Scientist: How does a nanobody grip a site where exposed loop backbone needs hydrogen-bond partners, hydrophobic side chains need cover, and opposite charges sit close together? The target is a transcriptional regulatory protein from Clostridium.

Target sequence: MRERIRYMRAIYSLTQKEIGNALGCAKQYITNIEKNRVNATDEKLEEILLITVKLGEAKKHGNFDEIMQELINTRKEIIEKEK

Starting nanobody, numbered sequentially: QVQLQESGGGLVQAGGSLTLSCAVSGLTFSLRAMGWFRQAPGKEREFVAAIDRDGGVTYYTDSVKGRFTISRDNAKNTVFLQMNSLKPEDTAVYYCAAAEVGEDYLSGYPDDYDYWGQGTQVTVSS

In silico complex, binder last:
Amino acid sequence: MRERIRYMRAIYSLTQKEIGNALGCAKQYITNIEKNRVNATDEKLEEILLITVKLGEAKKHGNFDEIMQELINTRKEIIEKEK
Amino acid sequence: QVQLQESGGGLVQAGGSLTLSCAVSGLTFSLRAMGWFRQAPGKEREFVAAIDRDGGVTYYTDSVKGRFTISRDNAKNTVFLQMNSLKPEDTAVYYCAAAEVGEDYLSGYPDDYDYWGQGTQVTVSS
Repeated sequence: MRERIRYMRAIYSLTQKEIGNALGCAKQYITNIEKNRVNATDEKLEEILLITVKLGEAKKHGNFDEIMQELINTRKEIIEKEK
Repeated sequence: QVQLQESGGGLVQAGGSLTLSCAVSGLTFSLRAMGWFRQAPGKEREFVAAIDRDGGVTYYTDSVKGRFTISRDNAKNTVFLQMNSLKPEDTAVYYCAAAEVGEDYLSGYPDDYDYWGQGTQVTVSS
């Protein structure tokens, strides 16, 4: 799974920072996962892969900024609701 | 008021097990990474384990890998440390700590944690 995340990120020309922005985490969180420095559940790895593919497809279709903002806004709404 | 309250410490023989708990109030617990640290007499506080806000990622210092397990229950605002195969060198005061909201990087540096418990003593006899 971790190799697949790195491979798909490379294919779509996405940075670790871009993935982190969509997930609400630092670049280093993504780096540590890809380099197997931390334990991650299969569910977490699938979440990261799905976000990677979603952003990658958005780049191909020219709506990356729109999709990124949508992901960020959804996360902010969840955080505000839990406050 | 923010409170992090550790419990579950005590005296245990080498090879034994303990479960530490840390109940958290006054914070948005489910939005924060949590960590466990320990401090032996005459030593600096050292990192033990960390867990991200939904429990999907964990990180351990090398000396506890395979023996200790960090977990959390966001419905109970509680983080846990299961300690198995305890050794005398695990003897320390154990602290739970909460990271800042939005800091999902699992850090081993104490300065990256904003809130700290009072600590619970774990003593492992040979």

Colleague: Its binding loops, the CDRs, have to balance those demands. Every structure and outcome here is computed, not measured.

Scientist: Is mutating the nanobody's leucine 31 to phenylalanine and tyrosine 59 to serine expected to increase affinity?

Colleague: No, a decrease is expected. Leu31 in CDR1 rests against target Ile79, and Tyr59 in CDR2 against target Val38. The variant has no reliable placement, so either the added bulk or the lost ring could be responsible.

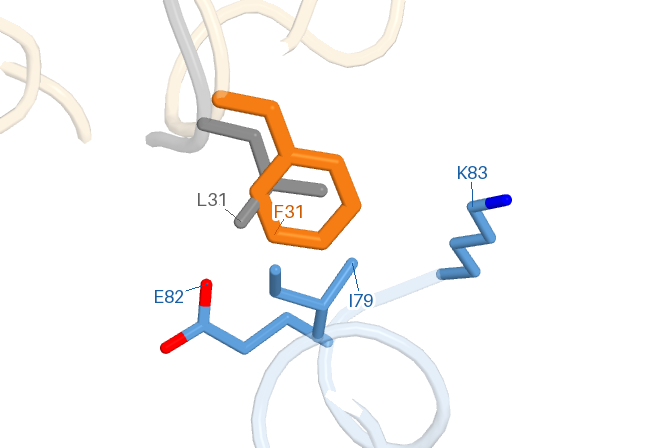
Leucine 31 to phenylalanine near target Ile79, Glu82 and Lys83, with the old side chain gray, the new one orange and target residues blue. The close-ups each come from a single predicted structure, whose polar contacts are dashed; some don't hold up in repeat predictions, and the text doesn't count them.

Scientist: Do threonine 28 to tryptophan and threonine 58 to histidine help or hurt?

Colleague: They hurt predicted binding. Thr28 in CDR1 only grazes target Lys83, while Thr58 in CDR2 hydrogen-bonds to target Asn39 through backbone and side chain. Histidine might disturb that pairing, but the variant's position is uncertain.

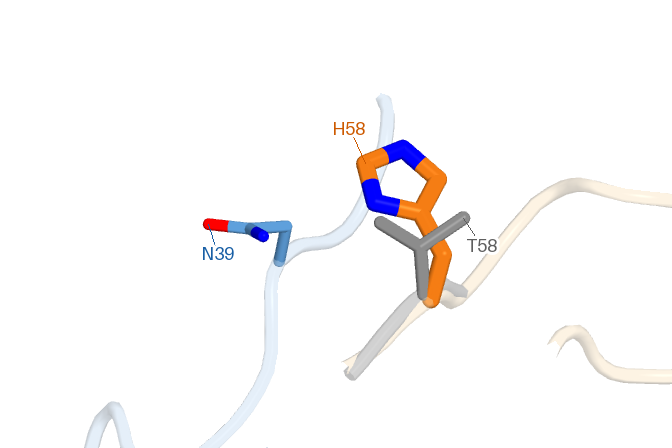
Threonine 58 to histidine beside target Asn39, overlaid on the earlier pose.

Scientist: With arginine 32 to tyrosine and alanine 33 to serine, does the nanobody retain less affinity?

Colleague: Yes, less is predicted, and the model cannot settle on a complex. Neither original CDR1 residue touches the target consistently, so contacts don't explain it.

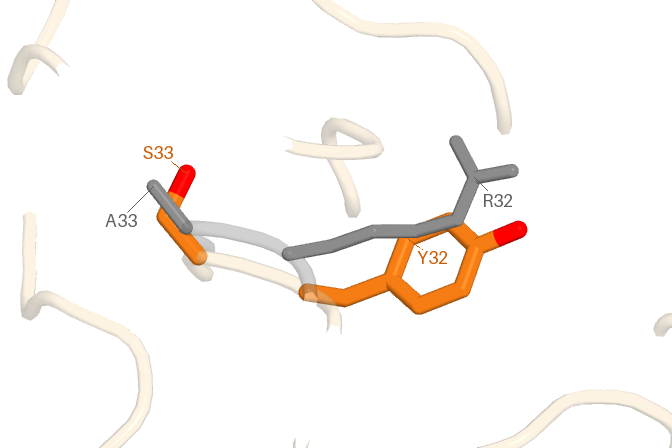
Arginine 32 to tyrosine and alanine 33 to serine, with no target residue close enough to show.

Scientist: Does glycine 55 to glutamine weaken or strengthen the association?

Colleague: It weakens the modelled association and leaves the docking uncertain. Gly55 only brushes target Thr41, but glycine allows unusual backbone angles that this CDR2 turn may need.

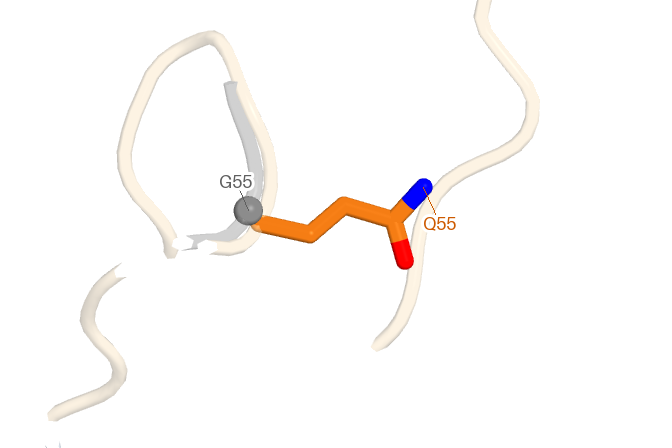
Glycine 55 to glutamine, with no target residue in range.

Scientist: Do threonine 58 to valine and tyrosine 105 to phenylalanine raise, lower or preserve binding?

Colleague: They lower predicted binding. Each removes a hydroxyl, one from Thr58 at target Asn39, the other from Tyr105 in CDR3, which lies against target Gln28. Without a dependable structure, neither can be singled out.

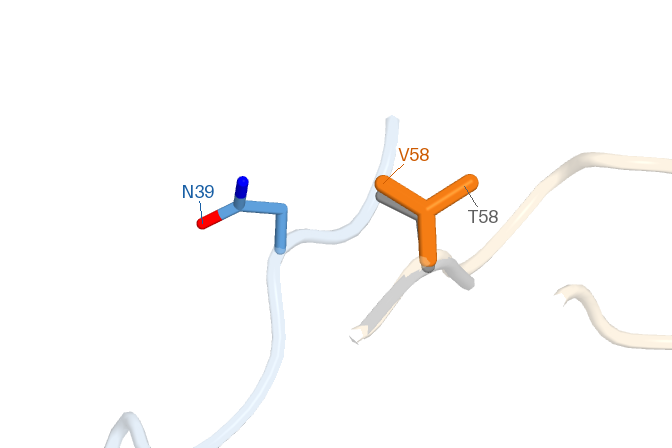
Threonine 58 to valine beside target Asn39.

Scientist: What does serine 30 to aspartate, paired with threonine 58 to valine, do to affinity?

Colleague: It reduces predicted affinity, again without a clear binding mode. Ser30 in CDR1 hydrogen-bonds to target Glu82, which would probably repel aspartate. Valine also cannot make Thr58's side-chain bond to target Asn39. The starting sequence remains the working design.

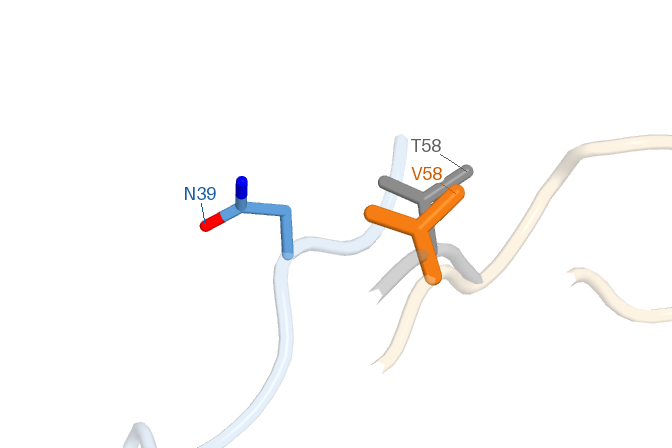
Threonine 58 to valine in this variant, beside target Asn39.

Scientist: Are tyrosine 105 to arginine and tyrosine 109 to threonine expected to increase affinity?

Colleague: Yes, an increase is expected, and both enter the working design. Arg105 gives up tyrosine's contact with target Gln28 and skims target Ala26; position 109 has no lasting contact either way. Meanwhile, the nanobody's Glu103 settles against target Ala26, and its Asp104 gains a backbone hydrogen bond there. CDR3 may simply sit better.

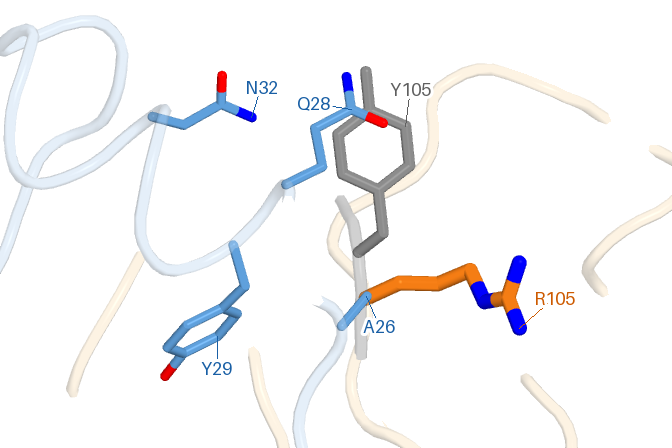
Tyrosine 105 to arginine near target Ala26, Gln28, Tyr29 and Asn32.

Scientist: Do glutamate 103 to leucine and leucine 106 to isoleucine help or hurt?

Colleague: Neither, by prediction, so the working design stands. Glu103 lies against target Cys25 and Ala26, whereas leucine keeps only Cys25. Ile106 makes a faint new contact with target Tyr29. These small shifts may cancel.

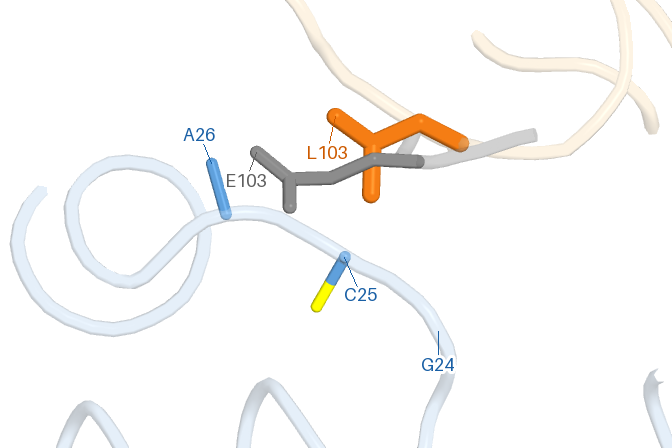
Glutamate 103 to leucine near target Gly24, Cys25 and Ala26.

Scientist: Does the aspartate 52 to methionine variant retain less affinity than the working design?

Colleague: Yes, far less is predicted, with no trustworthy pose. Asp52 in CDR2 hydrogen-bonds to target Tyr29 and forms a salt bridge with target Lys44. Methionine is longer and uncharged, and probably replaces neither interaction.

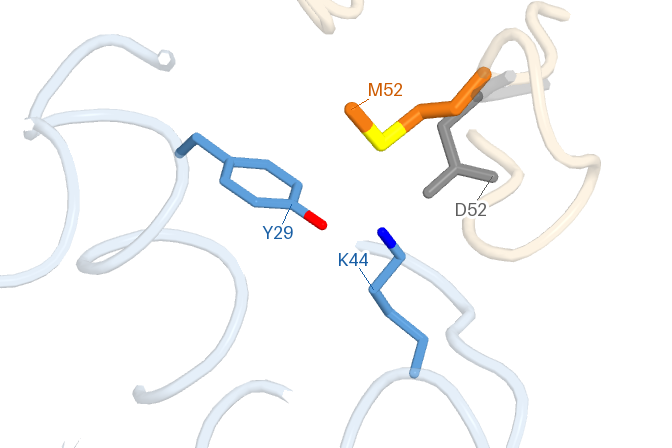
Aspartate 52 to methionine near target Tyr29 and Lys44.

Scientist: Do alanine 33 to serine and leucine 106 to isoleucine together weaken or strengthen the association?

Colleague: They strengthen it in the prediction, and both are kept. Ile106 rests on target Tyr29, which leucine did not steadily reach, and the nanobody's Arg105 closes against target Ala26. Ser33, like alanine, has no regular target partner. Covering the aromatic ring plausibly helps, but neither mutation appears alone, so credit stays with the pair.

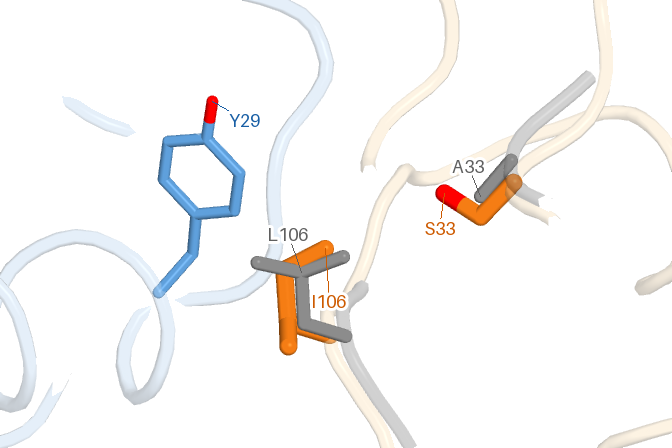
Leucine 106 to isoleucine and alanine 33 to serine, shown with target Tyr29.

Scientist: Does valine 57 to isoleucine raise, lower or preserve binding?

Colleague: It lowers predicted binding. Val57 in CDR2 nestles against target Tyr29, Val38 and Lys44, and isoleucine also reaches target Ile33 and Ala40. The nanobody's Glu103 gains a hydrogen bond to the backbone of target Ala26, but its Arg105 loses its packing there. The extra bulk may shift the fit.

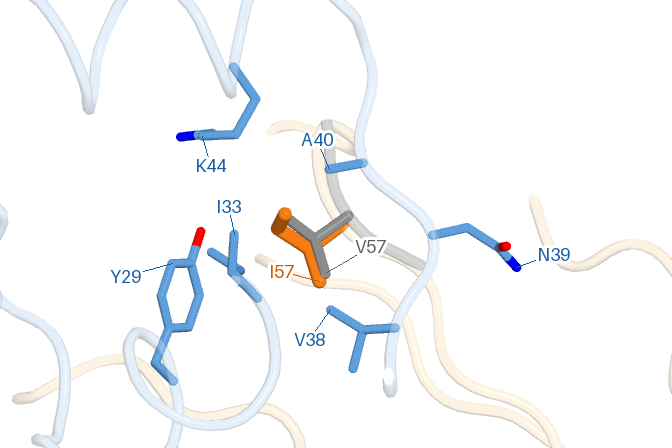
Valine 57 to isoleucine among target Tyr29, Ile33, Val38, Asn39, Ala40 and Lys44.

Scientist: What do aspartate 54 to glutamine and glycine 102 to aspartate do to affinity?

Colleague: They leave predicted affinity about the same and are not kept. Gln54 loses aspartate's salt bridge to target Lys44 but escapes the like charge of target Glu47. Asp102 loses glycine's light touch on target Gly24. The nanobody's Asp52 also trades its salt bridge for packing against target Tyr29. Lost attraction and relieved repulsion may balance.

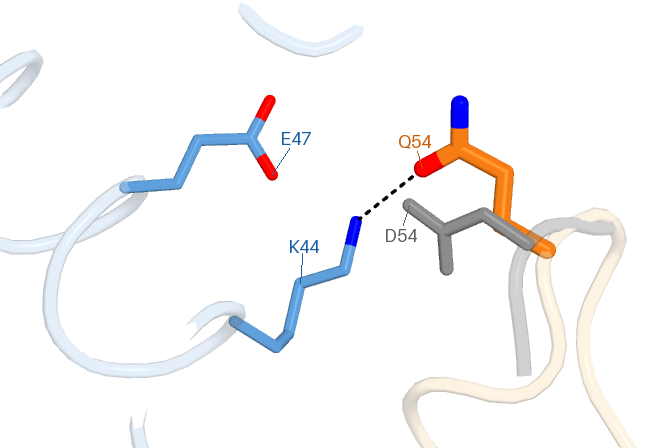
Aspartate 54 to glutamine near target Lys44 and Glu47.

Scientist: Is alanine 99 to leucine expected to increase affinity?

Colleague: Yes, a large increase is expected, and it joins the working design. Neither side chain at this CDR3 position steadily touches the target. Elsewhere in the nanobody, Asp52 gains packing against target Tyr29 and Val57 against target Ile33. Yet Asp52 loses its salt bridge, Leu31 its contact with target Glu82, and Arg53 its hydrogen bond to target Gly24. Leucine may brace the loops from within, though contacts alone don't explain the gain.

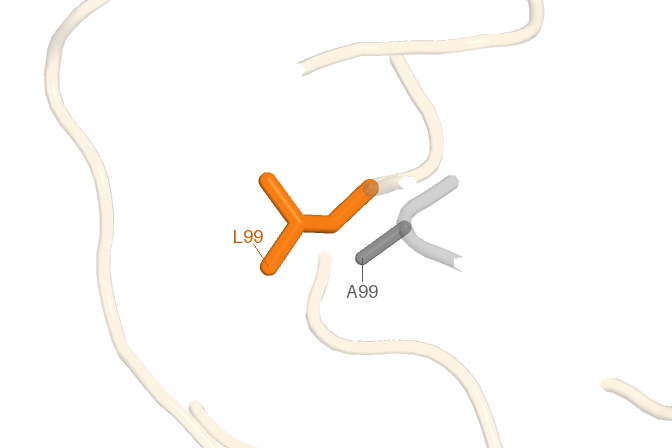
Alanine 99 to leucine, with no target residue near enough to draw.

Scientist: Do threonine 28 to serine and valine 57 to leucine help or hurt?

Colleague: They hurt predicted binding badly. Thr28 now leans on target Glu82, and serine loses that contact. Leu57 keeps valine's partners, target Tyr29, Ile33 and Val38, and adds Ala40. Crowding would fit the isoleucine result, but either mutation could contribute.

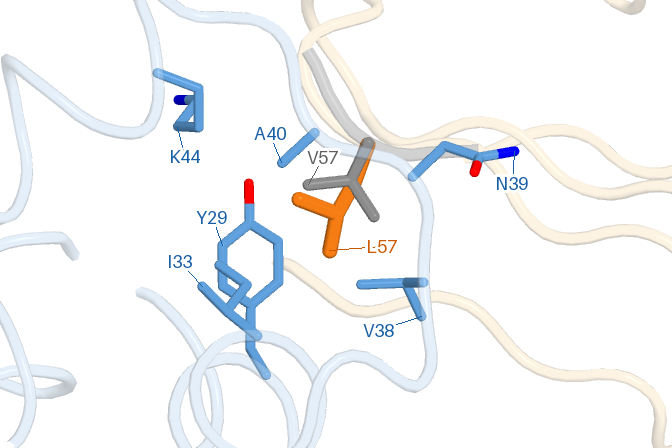
Valine 57 to leucine among target Tyr29, Ile33, Val38, Asn39, Ala40 and Lys44.

Scientist: With serine 30 to arginine and threonine 58 to isoleucine, is less affinity retained?

Colleague: Yes, much less is predicted, even though Arg30 replaces serine's hydrogen bond to target Glu82 with packing and a salt bridge. Ile58 keeps the backbone bond to target Asn39 but loses the side-chain one. Every variant replacing Thr58 fares worse, which suggests its hydroxyl matters, although each carries another mutation.

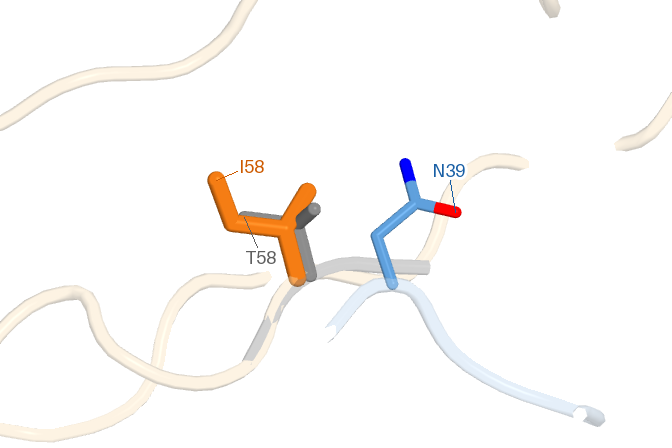
Threonine 58 to isoleucine beside target Asn39.

Scientist: Does glycine 56 to leucine weaken or strengthen the association?

Colleague: It greatly weakens the modelled association. Leu56 keeps glycine's backbone hydrogen bond to target Thr41 and adds packing against target Thr41, Glu43 and Lys44. But the nanobody's Val57 shifts from target Ile33 toward Ala40 and Lys44, Thr58 loses its side-chain bond, and Arg105 slips off target Ala26. A bulky group here seems to push its neighbors out of place.

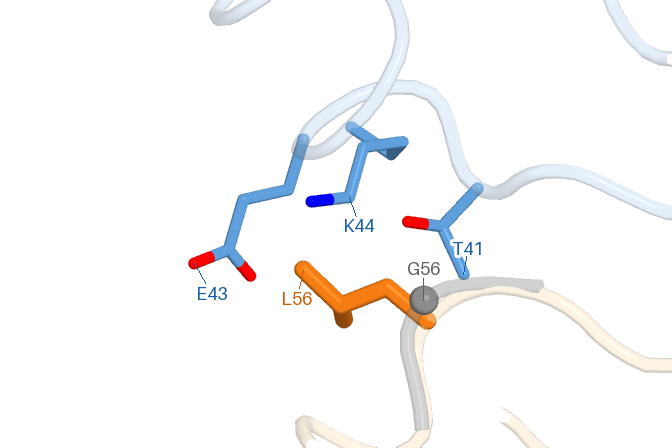
Glycine 56 to leucine near target Thr41, Glu43 and Lys44.

Scientist: Do valine 101 to proline and aspartate 104 to asparagine raise, lower or preserve binding?

Colleague: They raise predicted binding, and both are kept. Asn104 retains aspartate's backbone hydrogen bonds to target Gly24 and Ala26 and its contact with target Cys25. Position 101 has no persistent contact before or after. Proline may stiffen CDR3, or dropping the charge may ease burial; the contacts cannot decide.

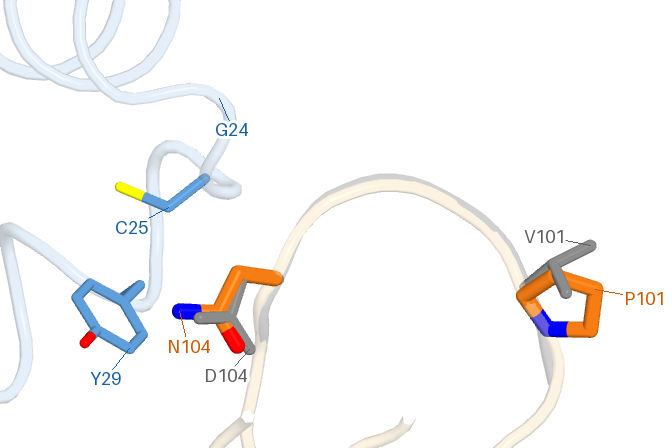
Aspartate 104 to asparagine and valine 101 to proline, shown with target Gly24, Cys25 and Tyr29.

Scientist: Which design comes out best overall?

Colleague: This last one, carrying Ser33, Leu99, Pro101, Asn104, Arg105, Ile106 and Thr109. Its predicted binding is far better than the start's, with a confidently modelled interface.

Final sequence: QVQLQESGGGLVQAGGSLTLSCAVSGLTFSLRSMGWFRQAPGKEREFVAAIDRDGGVTYYTDSVKGRFTISRDNAKNTVFLQMNSLKPEDTAVYYCAALEPGENRISGTPDDYDYWGQGTQVTVSS

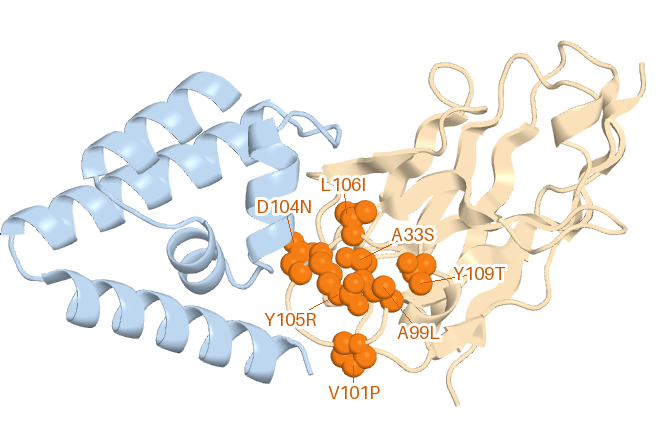
The final complex, with the target pale blue, the nanobody pale orange and mutated side chains as orange spheres.

Scientist: So what does this target want from a binder?

Colleague: The predictions favor a compact CDR2: glycines at 55 and 56, backbone bonds from Gly56 to target Thr41 and from Thr58 to target Asn39, and a hydrophobe no larger than valine at 57, against target Tyr29, Ile33 and Val38. Asp52 supplies a short polar partner for target Tyr29, while Asp54's salt bridge to target Lys44 looks negotiable. Less certainly, they favor Tyr59 on target Val38, small polar Thr28 and Ser30 at target Glu82, and aliphatic Leu31 at target Ile79.

In CDR3, they favor backbone pairing from position 104 to target Gly24 and Ala26, Glu103 against target Cys25 and Ala26, and leucine at 99, away from the interface. They disfavor methionine at 52, added bulk at 55 through 57, and probably replacing Thr58. An extra contact that displaces its neighbors is not predicted to pay.